The binder covered a mostly helical face of the toxin RelE3 from Methanomicrobia, where positively charged side chains flanked a hydrophobic patch.

Target sequence: MYSILYSPGARRDLQKLPIDVAKRIVTAIREIQDDPKAHAKKLKGSPKSPLYSLRIGEYRVIMSIDGDKLIIFVIEVGHRSVIYRKS

Starting minibinder, 72 residues: YEQQIKNLIKQFHKDVKAAGKDETMVETLVLIRHGQIDDLVEKAGTAEAKALLKDFLKQAAEAMAAVRAANQ

Predicted complex (target, then binder):
């Protein structure tokens, strides 16, 4: 089972959300803890340290997943509409 | 800033008590209060503020241990 760590940035992101939303996000991350790579989508363009995205309703969680150390490192949490900006 | 940190710690304990056996709620509260206290410690930049953060982290670990034990 993976250990879950939160970056200082992720904690700052969570503190800005309503408590019930933050709890939903924490719950969703715990639910994938057994096999996080099976449930998160790998982000392109990260060859050295691949990043993963997990969608939770209107929100996304960006994390790194280390299969050797069994660590999920939560990097940021953001509203899904942030991607809404045109590429 | 130190008084604001003390107030957040008081609020944390009230919220943890209200959460009861809800382990995920306690974990969420820890994360949120840690983020809020980190911000205030950075602004204060004092040894007292850093000591309050250290106290909070110890108390948060105790709260997590307690709720996990209650759910056995």
């Amino acid at each position: 089972m993976y250990s879950i760590l939160y970056s200082p940035g992720a904690r700052r992101d969570l503190q800005k959300l309503p408590i019930d939303v933050a709890k939903r996000i924490v719950t969703a991350i715990r639910e994938i803890q057994d096999d996080p790579k099976a449930h998160a989508k790998k982000l392109k363009g990260s060859p050295k340290s691949p990043l993963y995205s997990l969608r939770i309703g209107e929100y996304r969680v960006i994390m790194s997943i280390d299969g050797d150390k069994l660590i999920i490192f939560v990097i940021e949490v953001g509203h899904r509409s942030v991607i809404y900006r045109k590429s | 800033y130190e008084q604001q940190i003390k107030n957040l710690i008081k609020q944390f304990h009230k919220d943890v008590k209200a959460a009861g056996k809800d382990e995920t709620m306690v974990e969420t509260l820890v994360l949120i209060r840690h983020g809020q206290i980190d911000d205030l410690v950075e602004k204060a930049g004092t040894a007292e503020a850093k000591a309050l953060l250290k106290d909070f982290l110890k108390q948060a670990a105790e709260a997590m241990a307690a709720v996990r034990a209650a759910n056995q």

The binder's second helix supplied most contacts. Its T24, M25, T28 and L31 lay across a target surface including Y6, L14, I19, A22 and V26, while acidic binder residues paired with target R11, R12, K23 and R30. All structures and outcomes here were model predictions, not experimental results. Each design changed the current lead, initially the starting binder.

## Design 1: position 27

With E to R at position 27, predicted binding trailed far behind that of the current lead. Both side chains rested against target V26, but a salt bridge to target R30 became a close pair of positive charges, which probably repelled each other.

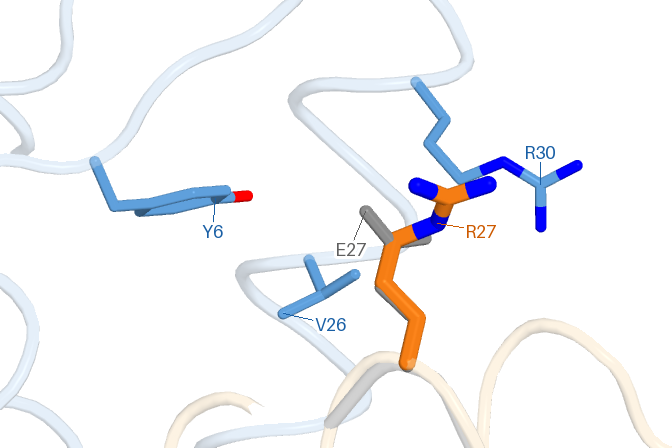
E to R at position 27 beside target Y6, V26 and R30, with the old side chain gray, the new orange and target residues blue. Dashes in these pictures mark polar contacts in a single prediction; the text goes by what most predictions agree on, which may be fewer bonds.

## Design 2: positions 23 and 34

For E to D at position 23 with H to Y at position 34, the computed verdict was strongly unfavorable. The shorter D23 lost the salt bridge to target R30, and Y34 only grazed target R11, where histidine had packed and hydrogen-bonded. Binder D39 also lost its hydrogen bond to target Q15. Neither change could be blamed alone.

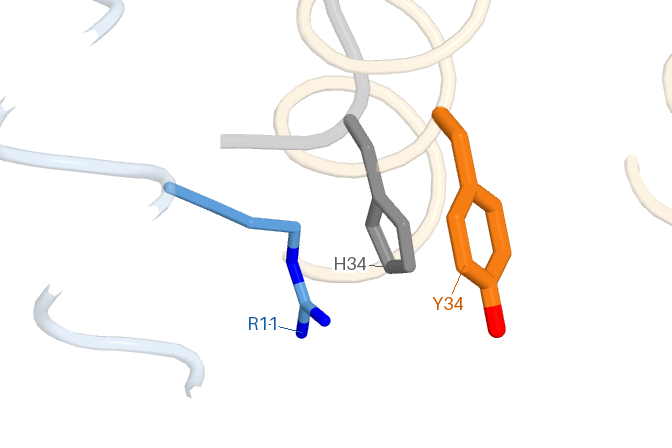
H to Y at position 34 beside target R11.

## Design 3: position 25

M to R at position 25 was worth a look because it impaired predicted binding. Arginine kept contact with target K23 and gained a salt bridge to target D20, but left target I19. Although binder L29 now reached I19, methionine's nonpolar packing may have mattered more.

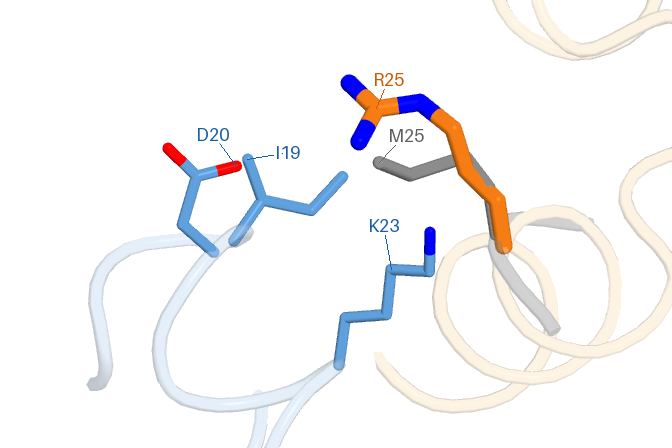
M to R at position 25 near target I19, D20 and K23.

## Design 4: position 36

Under Q to E at position 36, modelled affinity hardly moved, and the change was not kept. Both residues lay against target Q15 and made a backbone hydrogen bond with it, which may explain the indifference to charge.

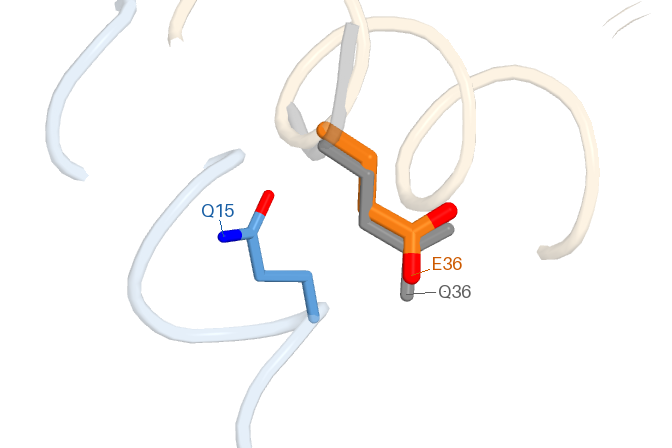
Q to E at position 36 beside target Q15.

## Design 5: position 27

The change was E to K at position 27, and the predicted hold was much looser. The binder could not be placed reliably. Like arginine, lysine presumably replaced attraction to target R30 with repulsion.

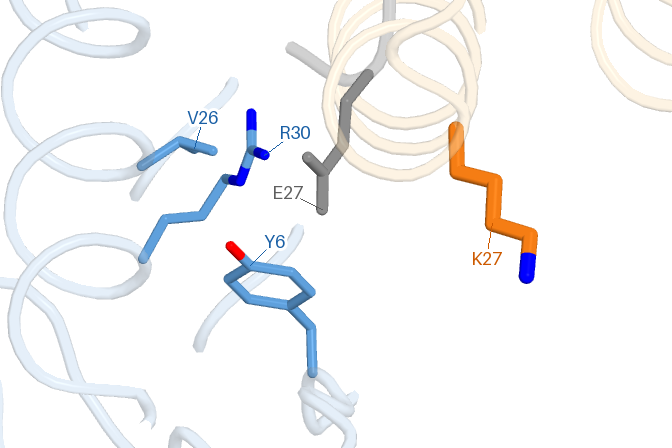
E to K at position 27 near target Y6, V26 and R30.

## Design 6: position 28

With T to F at position 28, computed binding fell far short of the current lead's. Threonine had nestled against target A22 and K23. The variant's placement was uncertain, but the ring may have been too bulky.

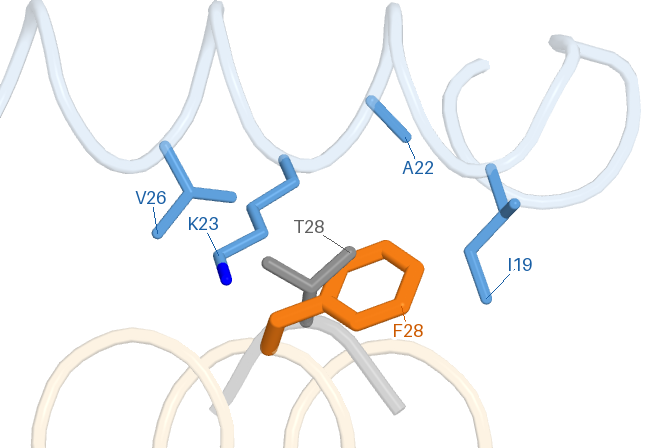
T to F at position 28 among target I19, A22, K23 and V26.

## Design 7: position 27

For E to W at position 27, the predicted verdict was strongly unfavorable. No dependable binding arrangement emerged. Tryptophan is uncharged, so the three losses here suggested a shared cause beyond repulsion: removal of the salt bridge to target R30.

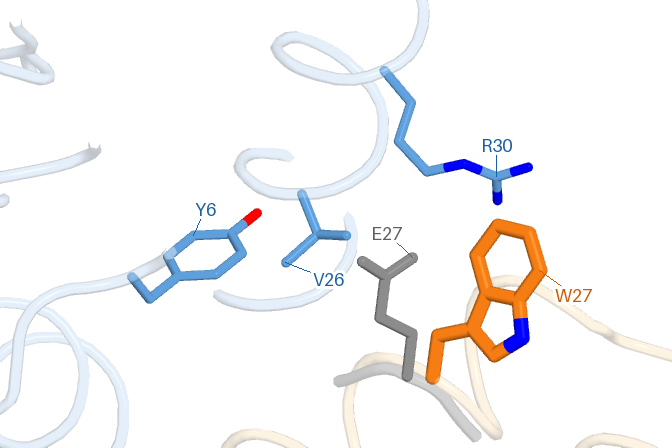
E to W at position 27 near target Y6, V26 and R30.

## Design 8: position 34

H to R at position 34 merited attention because it weakened modelled binding. Histidine's hydrogen bond and packing with target R11 gave way to neighboring positive charges, a likely penalty. Binder L31 also lost contact with target L14.

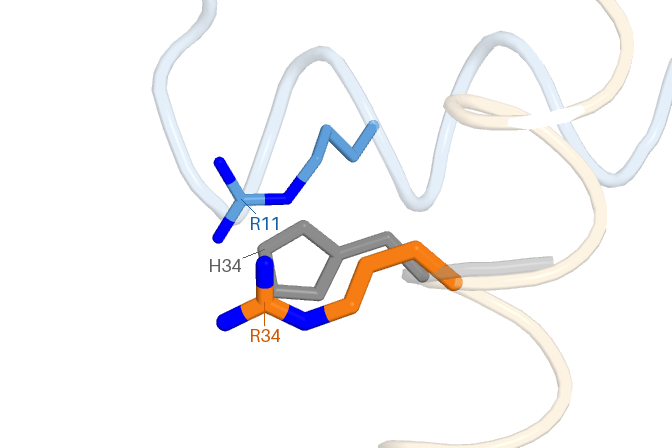
H to R at position 34 beside target R11.

## Design 9: position 24

Under T to K at position 24, expected affinity dropped sharply. Threonine had touched target K23, V26 and T27 and hydrogen-bonded to R30. The variant had no trustworthy placement, but a long, positive side chain plausibly fitted poorly between two basic residues.

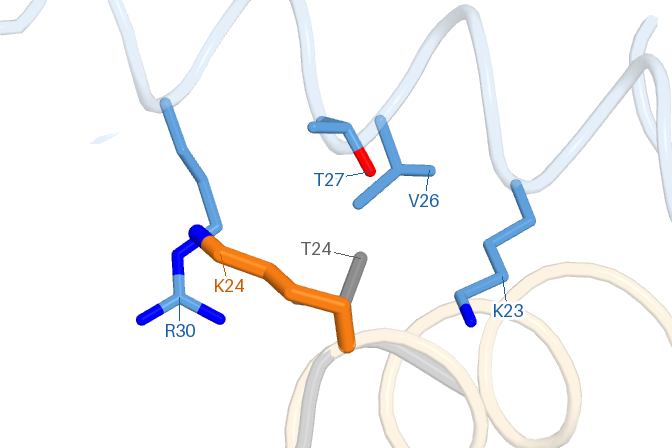
T to K at position 24, overlaid on the earlier pose, with target K23, V26, T27 and R30.

## Design 10: position 28

The change was T to W at position 28, and the computed grip was far looser. The binder's location was again uncertain, consistent with too little room for a ring against target A22 and K23.

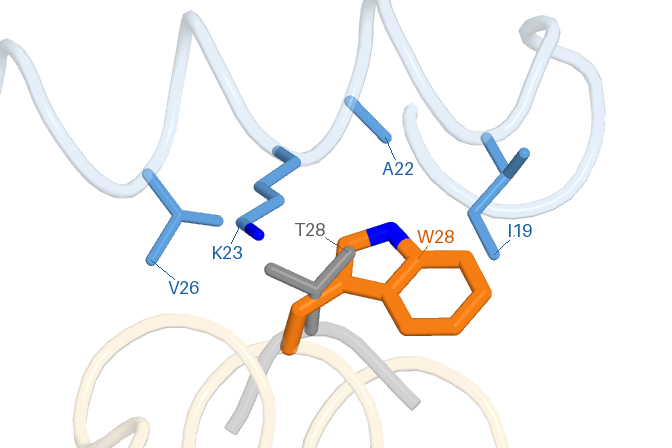
T to W at position 28 among target I19, A22, K23 and V26.

## Design 11: position 28

With T to N at position 28, predicted binding lagged far behind the current lead's. No convincing complex formed. Asparagine is only modestly larger, so threonine's branched shape and methyl group may also have mattered against target A22 and K23.

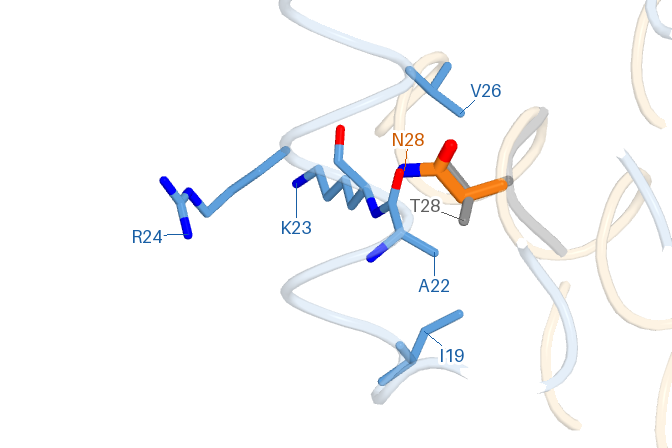
T to N at position 28, overlaid on the earlier pose, with target I19, A22, K23, R24 and V26.

## Design 12: position 35

For G to N at position 35, the modelled verdict was unfavorable. Glycine had only brushed target R11 and Q15, whereas asparagine pressed against R11 and R12 and hydrogen-bonded to Q15. Binder T28 gained contact with target V26, but binder L31 lost target L14, and binder D39 its bond to Q15. Accommodating asparagine may have shifted the helix.

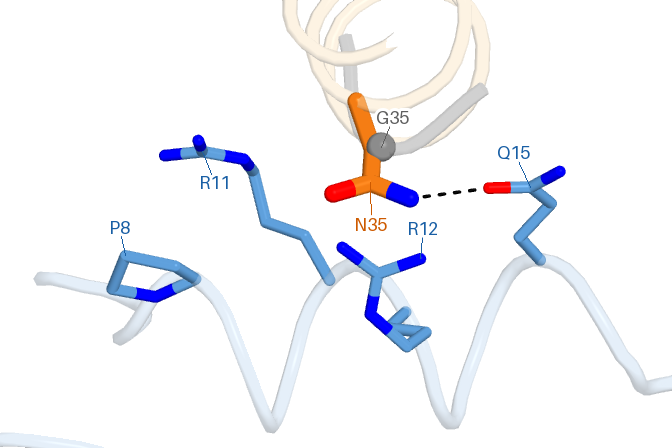
G to N at position 35 near target P8, R11, R12 and Q15.

## Design 13: position 24

T to V at position 24 was worth a look because it improved predicted binding. Valine, which has a methyl in place of threonine's hydroxyl, kept the contacts with target K23, V26 and T27 and traded the hydrogen bond to R30 for packing. Binder E23 also settled against R30. The site apparently preferred a compact nonpolar group. This design became the current lead.

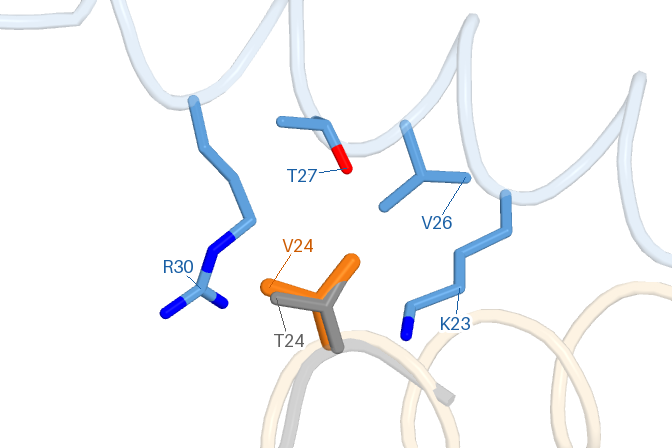
T to V at position 24 among target K23, V26, T27 and R30.

## Design 14: position 28

Under T to F at position 28, now alongside binder V24, computed affinity fell steeply. The binder again lacked a reliable placement, suggesting that valine had opened no extra room by target A22 and K23.

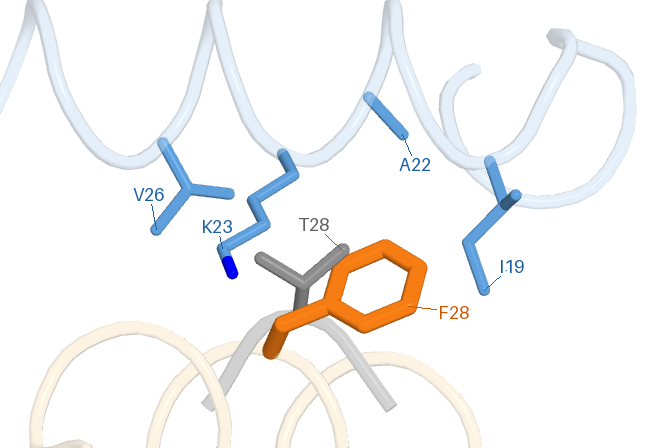
T to F at position 28 near target I19, A22, K23 and V26.

## Design 15: position 31

The change was L to F at position 31, and the expected hold was much looser. Leucine had fitted among target Y6, R11 and L14. A larger, rigid ring perhaps could not, though the variant's geometry was too uncertain to tell.

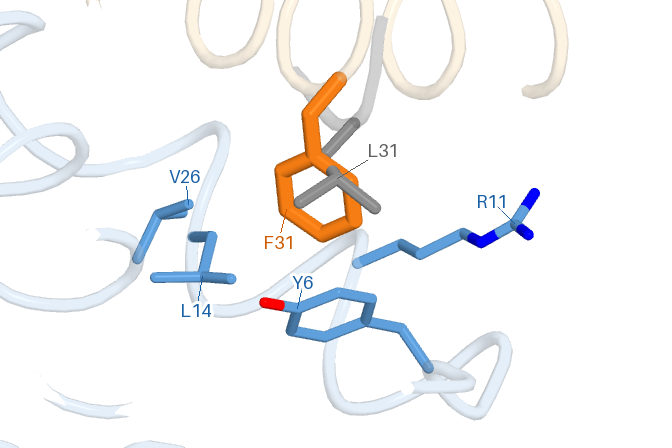
L to F at position 31 among target Y6, R11, L14 and V26.

## Design 16: position 22

With D to Y at position 22, modelled binding trailed the current lead's by a wide margin. This loop residue lost its salt bridge to target K23 and found no lasting replacement contact. Binder V24 also lost touch with K23, so aspartate may have helped position that lysine.

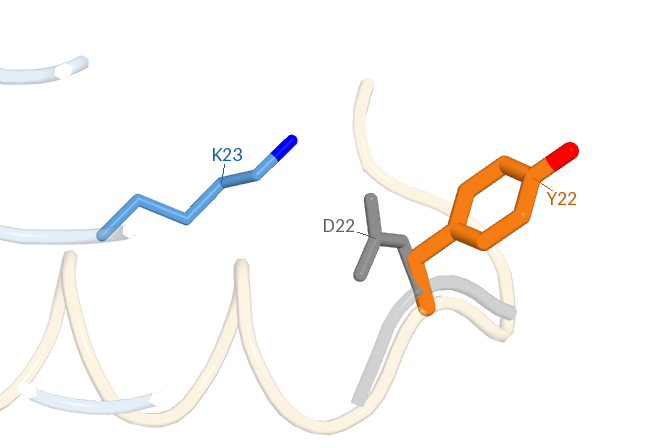
D to Y at position 22 near target K23.

## Design 17: position 35

For G to S at position 35, the predicted verdict was favorable. Where glycine had made scant contact, serine lay against target R11 and Q15 and hydrogen-bonded to Q15 and the backbone of R12. This apparently outweighed contacts lost between binder I32, D39 and E42 and target I19, Q15 and R12, respectively. Unlike the larger asparagine, serine left binder L31 against target L14. This design became the current lead.

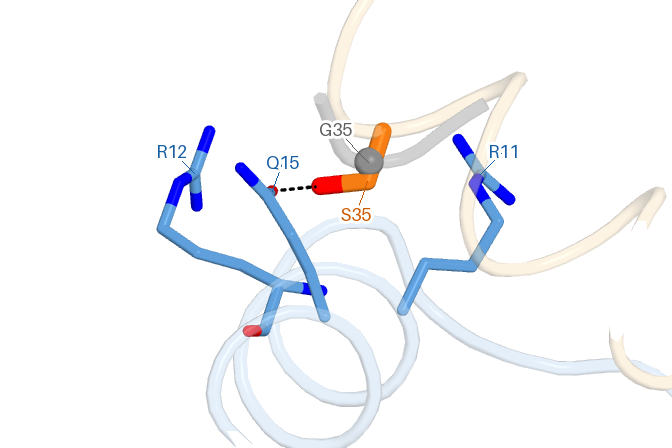
G to S at position 35 near target R11, R12 and Q15.

## Design 18: positions 33 and 69

R to K at position 33 with A to K at position 69 merited attention because the pair strengthened computed binding. Neither position, in the second and third helices respectively, touched the target consistently before or after. Contacts did not explain the gain, and neither change could be credited alone. Both entered the current lead.

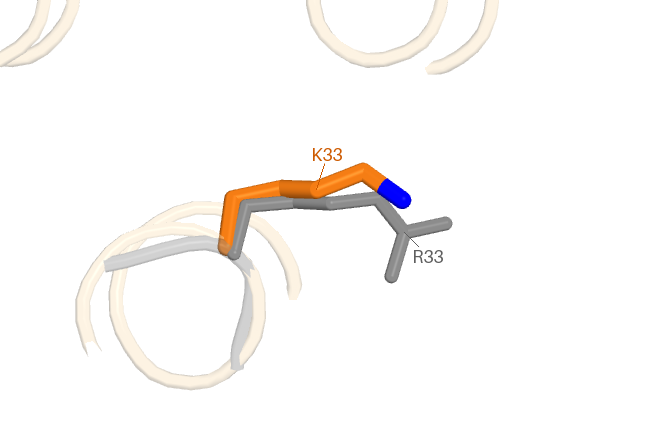
R to K at position 33, with no target residue close enough to draw.

## Design 19: positions 22 and 25

Under D to Y at position 22 with M to W at position 25, predicted affinity moved far downward. Tyrosine again forfeited the salt bridge to target K23, while tryptophan kept methionine's contacts with target I19 and K23. Tyrosine's earlier effect suggested it could account for the loss, leaving tryptophan's contribution unknown.

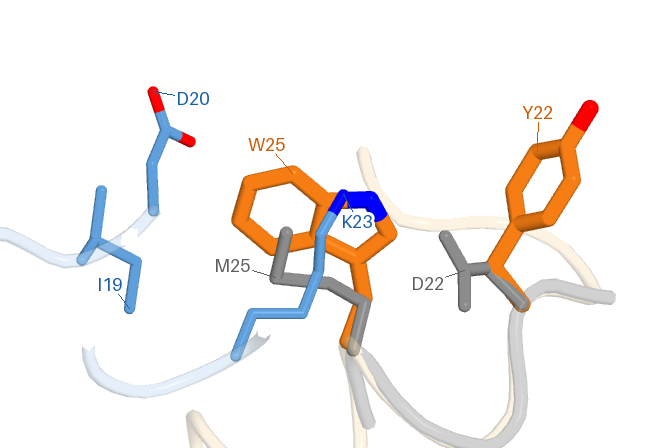
D to Y at position 22 and M to W at position 25 near target I19, D20 and K23.

## The final design

Design 18 was the best overall, with a confidently modelled interface and far better predicted binding than the start. It carried T to V at position 24, R to K at position 33, G to S at position 35 and A to K at position 69.

Final sequence: YEQQIKNLIKQFHKDVKAAGKDEVMVETLVLIKHSQIDDLVEKAGTAEAKALLKDFLKQAAEAMAAVRKANQ

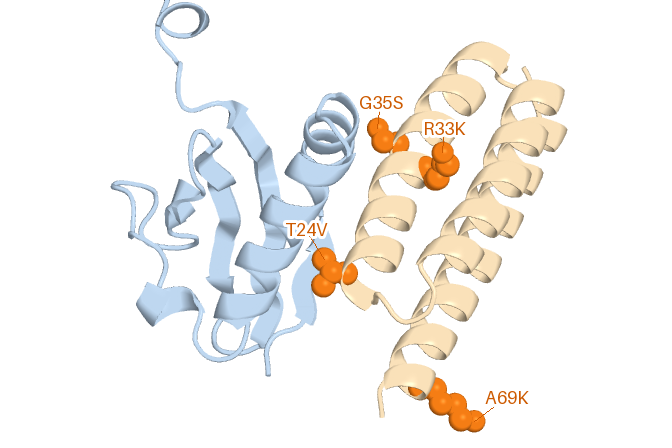
The final complex, with the target pale blue, the binder pale orange and side chains differing from the start as orange spheres.

## What this target wanted

The predictions favored a closely fitting helix bordered by acids. Binder D22, facing target K23, and binder E27, facing target R30, had the clearest support. Binder E23, D38 and D39 also formed salt bridges, to target R30, R11 and R12 respectively, but were never changed alone.

Along the helix, the models preferred compact, nonpolar valine at 24, methionine over arginine at 25, threonine at 28, leucine at 31, hydrogen-bonding histidine at 34 and small, polar serine at 35. Position 36 accepted glutamine or glutamate, and lysines at 33 and 69 helped as a pair for unclear reasons.

The predictions argued against positive charge at binder positions 24, 25, 27 and 34, aromatic rings at 22, 27, 28 and 31, and asparagine at 28 or 35.